# A minibinder at the surface of MyrA

The target is the mycinamicin-resistance protein MyrA from Gordonia, possibly a single domain of it: MVAARLRVHDAGVLSPVVEATATAVADLCPAGLCPADEQSPLIVDLGGGPGVYLRACLRRAPNARGVVIDLSKACARAAARGEPTTASVVADVWRQIPMRSGSAAVALSVFAPRNIAETARVLRAGGHLVIVAPRPDHLTELVGPLGMLTVGPDKDDRIEAALSPAFDIVDRWVVQEKCTVTAPTIADLVAMGPSAFHHNRAHIDEVADAVAGAHGGSLQITVAVTVTVCRIRGDRPHPSGPDFSV

The starting design is a 64-residue minibinder: MKYEEVLEALKKYNPEIHPVLDASGYVSVFIYLPEYDAFIGIDADGDVVDVYTKNEEIKKIFEK

Modelled complex:
Amino acid sequence: MVAARLRVHDAGVLSPVVEATATAVADLCPAGLCPADEQSPLIVDLGGGPGVYLRACLRRAPNARGVVIDLSKACARAAARGEPTTASVVADVWRQIPMRSGSAAVALSVFAPRNIAETARVLRAGGHLVIVAPRPDHLTELVGPLGMLTVGPDKDDRIEAALSPAFDIVDRWVVQEKCTVTAPTIADLVAMGPSAFHHNRAHIDEVADAVAGAHGGSLQITVAVTVTVCRIRGDRPHPSGPDFSV
Amino acid sequence: MKYEEVLEALKKYNPEIHPVLDASGYVSVFIYLPEYDAFIGIDADGDVVDVYTKNEEIKKIFEK
Repeated sequence: MVAARLRVHDAGVLSPVVEATATAVADLCPAGLCPADEQSPLIVDLGGGPGVYLRACLRRAPNARGVVIDLSKACARAAARGEPTTASVVADVWRQIPMRSGSAAVALSVFAPRNIAETARVLRAGGHLVIVAPRPDHLTELVGPLGMLTVGPDKDDRIEAALSPAFDIVDRWVVQEKCTVTAPTIADLVAMGPSAFHHNRAHIDEVADAVAGAHGGSLQITVAVTVTVCRIRGDRPHPSGPDFSV
Repeated sequence: MKYEEVLEALKKYNPEIHPVLDASGYVSVFIYLPEYDAFIGIDADGDVVDVYTKNEEIKKIFEK
């Protein structure tokens, strides 16, 4: 599963999403992510897997440090190997984020769990949350043939409603691109999801070959996401829930 | 049904919690019950969005 994720990124399928995430973070702080009295701003990648999105952000913010929080030990090891300025923590983001209140400048949620109350707690005053979520047409060409799932049309409204107690939305835009993929990449896209628990790899490869063959050896797929940039509300006290520092 | 309610309801079924960062972004966590051949998909908001099983006892947990 981790290897398939890394191969999909190496193939460039999700490069528009990686670039949009890194651009969103870079645009938050044109003079850098550091206020005058902050030495090394922390970017947390919540459910960040092998850390691909965080690494792209750190390349554009050389004064920043990173932490990936993910439930997978294998992903945490991969994230630690990929970047010296990145720590890795194995934790369930929906429970309690093992970070001090007000310790992060930016939080990322890219295809990942959204624990709004805990995210608000760990962000400092003036901190930001960047959410990347799939649109209904994301990978739609794979849904039928490969049994992949999709999101409902009201996902953006549901995200906005969940954010409103603690965050103001300061920017939101759509990233939509077409990508041509061959059978090995189609198989990797399927293998990184829940279908890997239902089918052995040989079956996934066979279906991927059939799908690509029906389209002349390659398939054009749609990459479609919404990027939502949020700022923690300045007139709201930090949540008083459990944390490890107070 | 939310993620924490699901974990409480399933705790006696020896659940395995698998993070899923698939390219679709639809399922964020996948709960597997190996003794019951049951799979529960949880989205990024903690909502149950998929229940795959032939086991009627497990199906009943998610019918409300």

The site mixes aromatic and charged patches. The binder's first helix meets target D92 and W94, and its strands lie against target P113, P194, F197 and H198. An acidic binder loop faces target R114, K155 and R158.

All structures and binding effects described here come from computation, and none from measurement. Each mutant is made from the running best and compared with it.

## The central strands and neighbouring contacts

The first mutant, L21->M, leaves predicted binding essentially unchanged. In this binder loop, leucine rests against target R5, whereas methionine only grazes target M192. The more flexible side chain offers no evident advantage, and the starting design remains the running best.

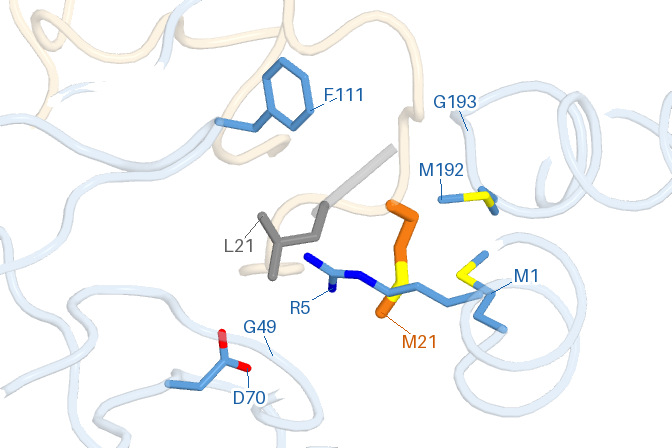
The L21->M swap near target R5, F111 and M192, with the old side chain in gray, the new one in orange and target residues in blue. Only one of the repeated predictions is pictured each time, with dashes for its possible hydrogen bonds; the description keeps to bonds found in a majority of the models.

S28->V is predicted to bind more tightly. Serine on the binder's second strand touches only target P113, while valine also reaches W94 and A112. Valine suits a strand, and its methyl groups probably match this nonpolar patch better than a hydroxyl does. This mutant becomes the running best.

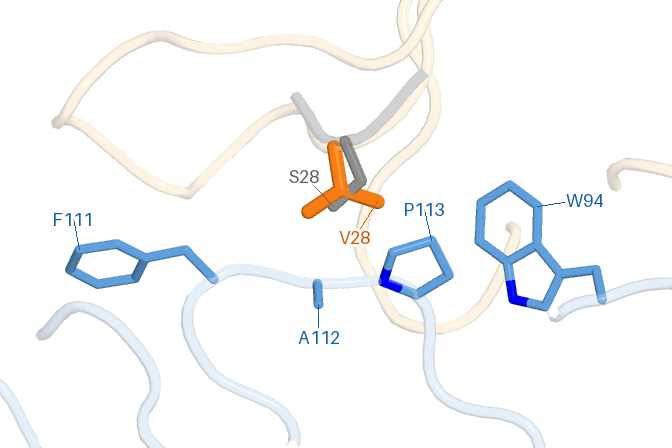
S28->V beside target W94, F111, A112 and P113.

With Y3->F + Y32->T, the modelled interaction gets weaker. Phenylalanine in the binder's first helix still lies against target W94 but lacks the hydroxyl for tyrosine's hydrogen bond to target D92. On the second strand, threonine keeps contact with target F197 using a much smaller side chain. Either swap could be responsible, and neither is kept.

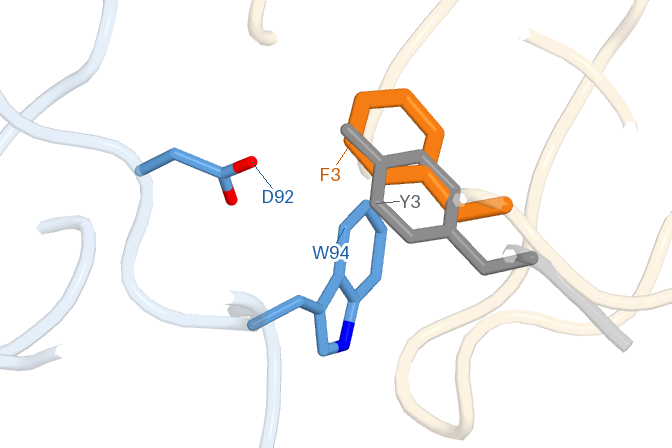
Y3->F beside target D92 and W94.

## The acidic loop and the sheet

D43->I + D47->F is predicted to diminish binding. These binder aspartates form salt bridges with target K155 and R158, respectively. Isoleucine merely brushes target W94, and phenylalanine hardly meets R158. Charge pairing is apparently given up for little packing in return, so the pair is dropped.

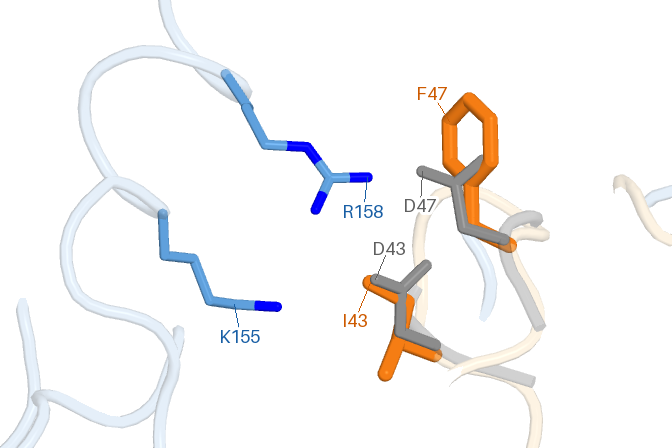
D43->I + D47->F with target K155 and R158.

For F39->S, predicted binding is about the same. Phenylalanine on the binder's third strand lies against target F197 and H198. Serine instead hydrogen-bonds to H198, which also gains a hydrogen bond from binder D37 and contact with binder Y32. These gains may offset the missing ring, and the running best stands.

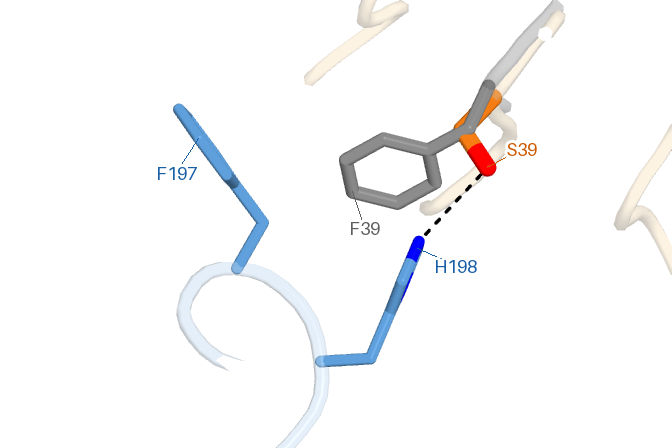
F39->S next to target F197 and H198.

H18->F + V28->S is predicted to bind much more weakly and is discarded. Either ring at position 18, on the binder's first strand, contacts target F197. Restoring serine at 28 gives up target W94 and A112, reversing the earlier gain. That probably explains part of the drop, though phenylalanine may add a cost that the contacts do not reveal.

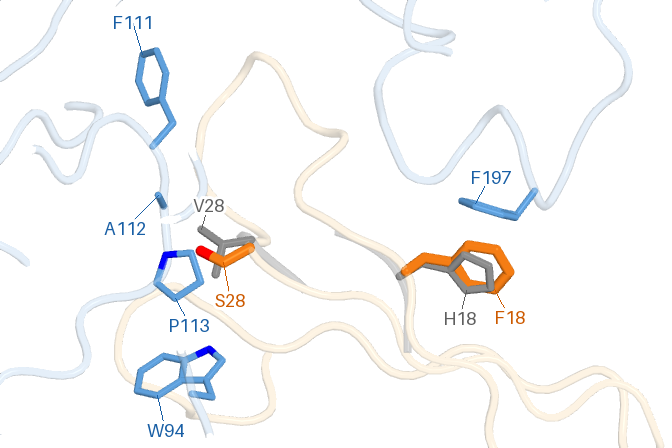
H18->F + V28->S among target W94, A112, P113 and F197.

Predicted binding is improved by P19->S + F39->S. Proline on the binder's first strand sits against target L71 and S72. Serine keeps the L71 contact and adds a hydrogen bond to target D70, whose carboxylate is a natural partner for a hydroxyl. S39 again bonds to target H198.

Because F39->S alone is neutral on the same background, P19->S is the likelier source of the gain, although the swaps may cooperate. Both enter the running best.

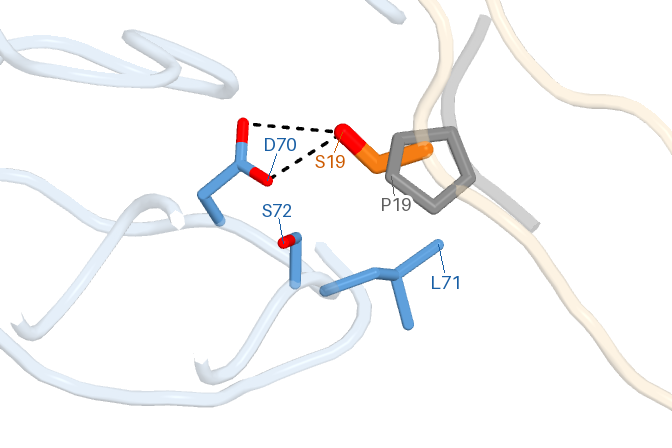
P19->S beside target D70, L71 and S72.

## Around target W94 and the binder loops

V29->Y + D47->E has little effect on predicted binding. Valine on the binder's second strand touches target W94. Tyrosine extends to target L71, D92 and P113, with hydrogen bonds to D92 and the V93 backbone.

In the acidic loop, however, glutamate fails to keep aspartate's salt bridge to target R158, and binder D45 loses its bridge to target K155. Gains and losses may cancel, and neither swap is carried forward.

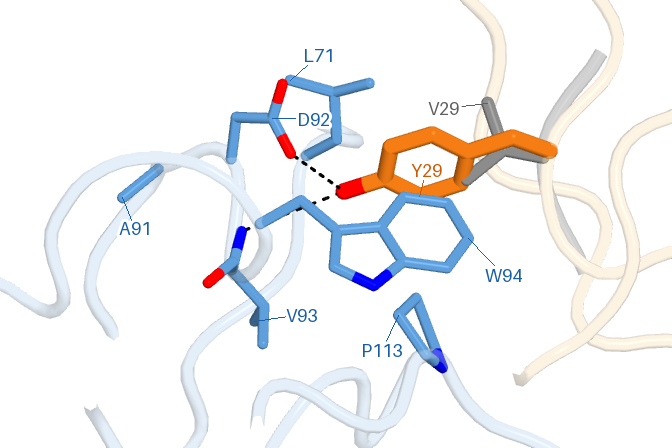
V29->Y among target L71, D92, V93, W94 and P113.

After G46->N, the modelled interaction is no stronger or weaker. Glycine in the acidic loop scarcely reaches target W94, whereas asparagine rests against it. Meanwhile, binder A44 loses its packing against target R114. This looks like an even exchange, and glycine stays.

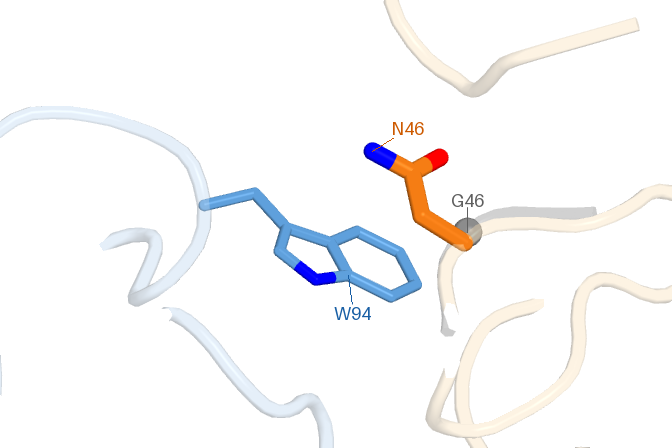
G46->N next to target W94.

The predicted effect of Y3->M + L21->F is negative. Methionine keeps the binder helix in contact with target W94 but, like phenylalanine before it, loses D92. At loop position 21, leucine now touches target F111, and phenylalanine adds target R5 and Y53.

Both mutants lacking Y3 fare worse, which suggests that its hydrogen bond matters. Each carries another swap, however, so the cause is not isolated. The running best is retained.

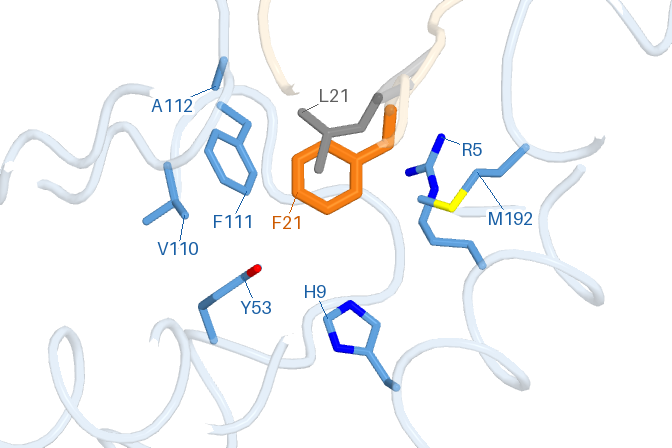
L21->F among target R5, Y53 and F111.

E4->S + V20->D leaves predicted binding roughly where it was. Serine in the binder's first helix gives up glutamate's salt bridge to target R95 and finds no lasting partner. In the loop, valine's contact with target M1 gives way to aspartate's glancing approach to target R5. Neither original contact seems essential in this design, but the swaps bring no benefit and are not kept.

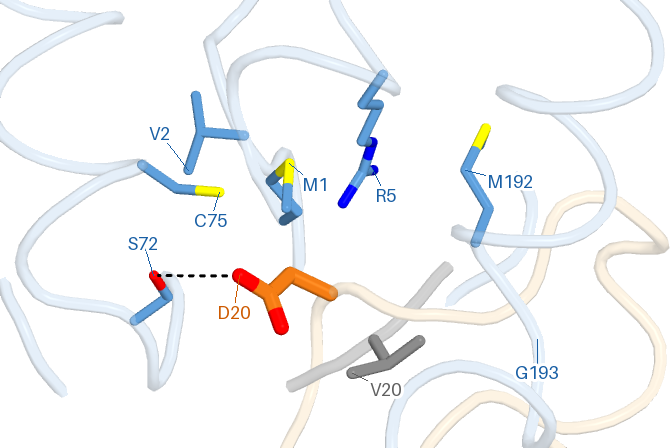
V20->D near target M1, R5 and M192.

E4->G + G46->L is predicted to bind more weakly and is set aside. The bridge from binder position 4 to target R95 disappears again, while leucine at 46 settles against target W94. Similar contact changes are tolerated with serine and asparagine, so the contacts do not explain the decline. Glycine may destabilize the helix, or leucine may fit the loop poorly.

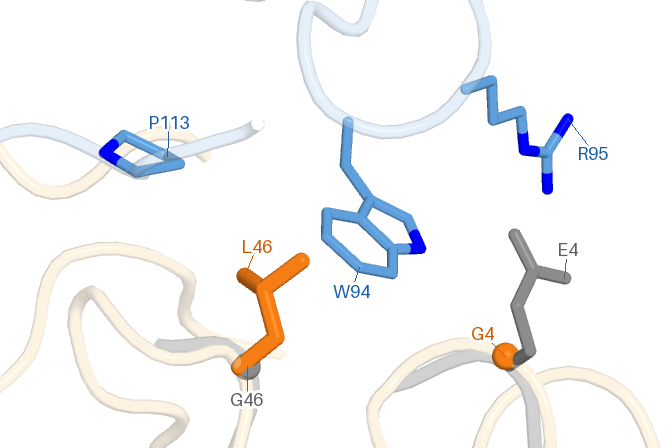
E4->G + G46->L with target W94, R95 and P113.

With D37->G + D43->F, predicted binding is practically unchanged. Glycine on the binder's third strand loses the hydrogen bond to target H198. Phenylalanine replaces D43's salt bridges to target K155 and R158 with packing against K155, and binder D45 loses its bridge to target R114.

The ring may compensate by covering the lysine's hydrocarbon stem. D43 thus appears replaceable, which hints that D47->F or the particular choice of isoleucine causes the earlier decline. The running best stays as it is.

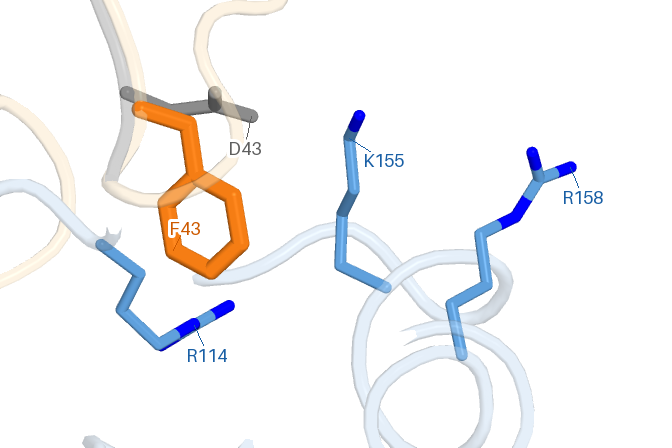
D43->F beside target R114, K155 and R158.

## From target L142 to H198

A23->L + F30->L is predicted to boost binding. Alanine in the binder loop touches target L189 and M192 and makes a backbone hydrogen bond to target H138. Leucine gives these up, except for L189, and reaches into a hydrophobic pocket that also includes target L142, L146, M148 and V190. On the second strand, L30 preserves phenylalanine's contacts with target P194 and F197.

The surroundings adjust too: binder L21 gains a backbone hydrogen bond with target M192, and binder V28 loses contact with target W94. Filling the pocket is a plausible source of the gain, but neither swap is tested alone. Both join the running best.

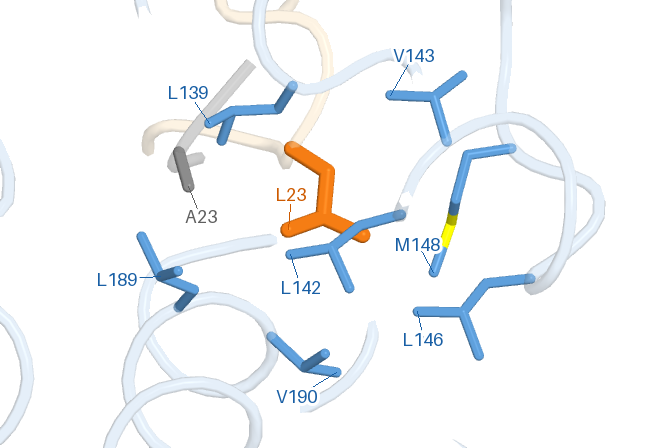
A23->L among target L142, L146, M148, L189 and V190, with the old binder laid onto the new pose.

Predicted binding is reduced by V20->A + Y52->E. Binder V20 now lies against target M1, G193 and F197, and alanine retains only faint contact with target R5 and M192. On the fourth strand, glutamate keeps tyrosine's contact with target H198 and adds P194.

Binder L23 also loses target L146, and binder Y32 loses H198. Looser packing may be the cause, but the earlier tolerance of V20->D cautions against blaming position 20 alone. Neither swap is kept.

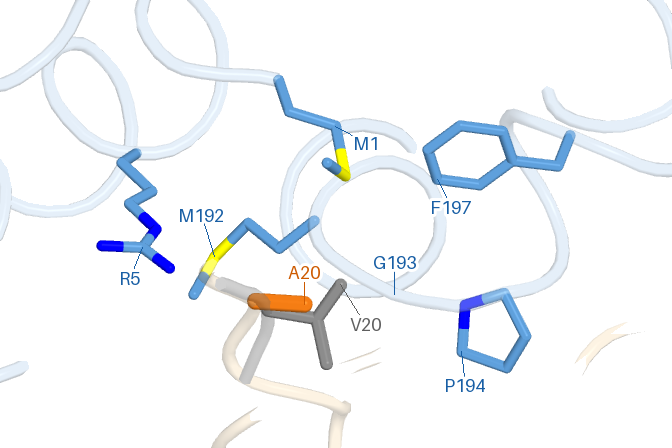
V20->A near target M1, M192, G193 and F197.

Y32->D is predicted to bind far more weakly. Tyrosine on the binder's second strand lies against target F197 and H198 and hydrogen-bonds to the F197 backbone. Aspartate keeps only the F197 packing, and binder D37 loses its bond to H198.

A short, charged side chain probably cannot replace the ring's surface and reach. The earlier decline in the mutant carrying Y32->T is consistent with a need for tyrosine's size. Y32 stays.

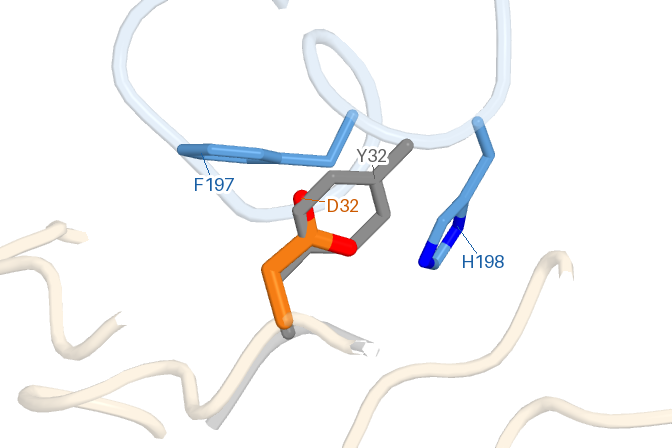
Y32->D beside target F197 and H198.

## What the MyrA surface favors

The best design overall carries P19->S + A23->L + S28->V + F30->L + F39->S and is predicted to bind much more tightly than the start, with a confidently modelled interface.

Its sequence is: MKYEEVLEALKKYNPEIHSVLDLSGYVVVLIYLPEYDASIGIDADGDVVDVYTKNEEIKKIFEK

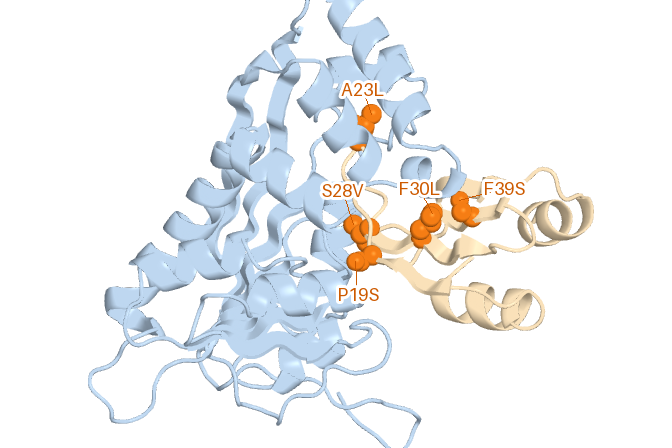
The final complex, with the target in pale blue, the binder in pale orange and side chains that differ from the start as orange spheres.

The predictions favor nonpolar side chains fitted to particular patches. The clearest case is valine at binder position 28, against target F111, A112 and P113. Leucine at 23 fills the pocket around target L142 and L189, though its support is shared with leucine at 30, against P194 and F197.

They also favor well-placed hydroxyl groups. Binder Y32 covers target F197 and H198 while bonding to the backbone, and S19 pairs with target D70. Less certainly, Y3 helps by joining target D92 and W94. Binder position 39 accepts either serine or phenylalanine.

An acidic loop complements target R114, K155 and R158, although not every salt bridge is needed. The predictions argue against shortening Y32, returning position 28 to serine, or making 43 and 47 hydrophobic together. Extra contact with target W94 from position 46 brings no predicted gain in the mutants tried.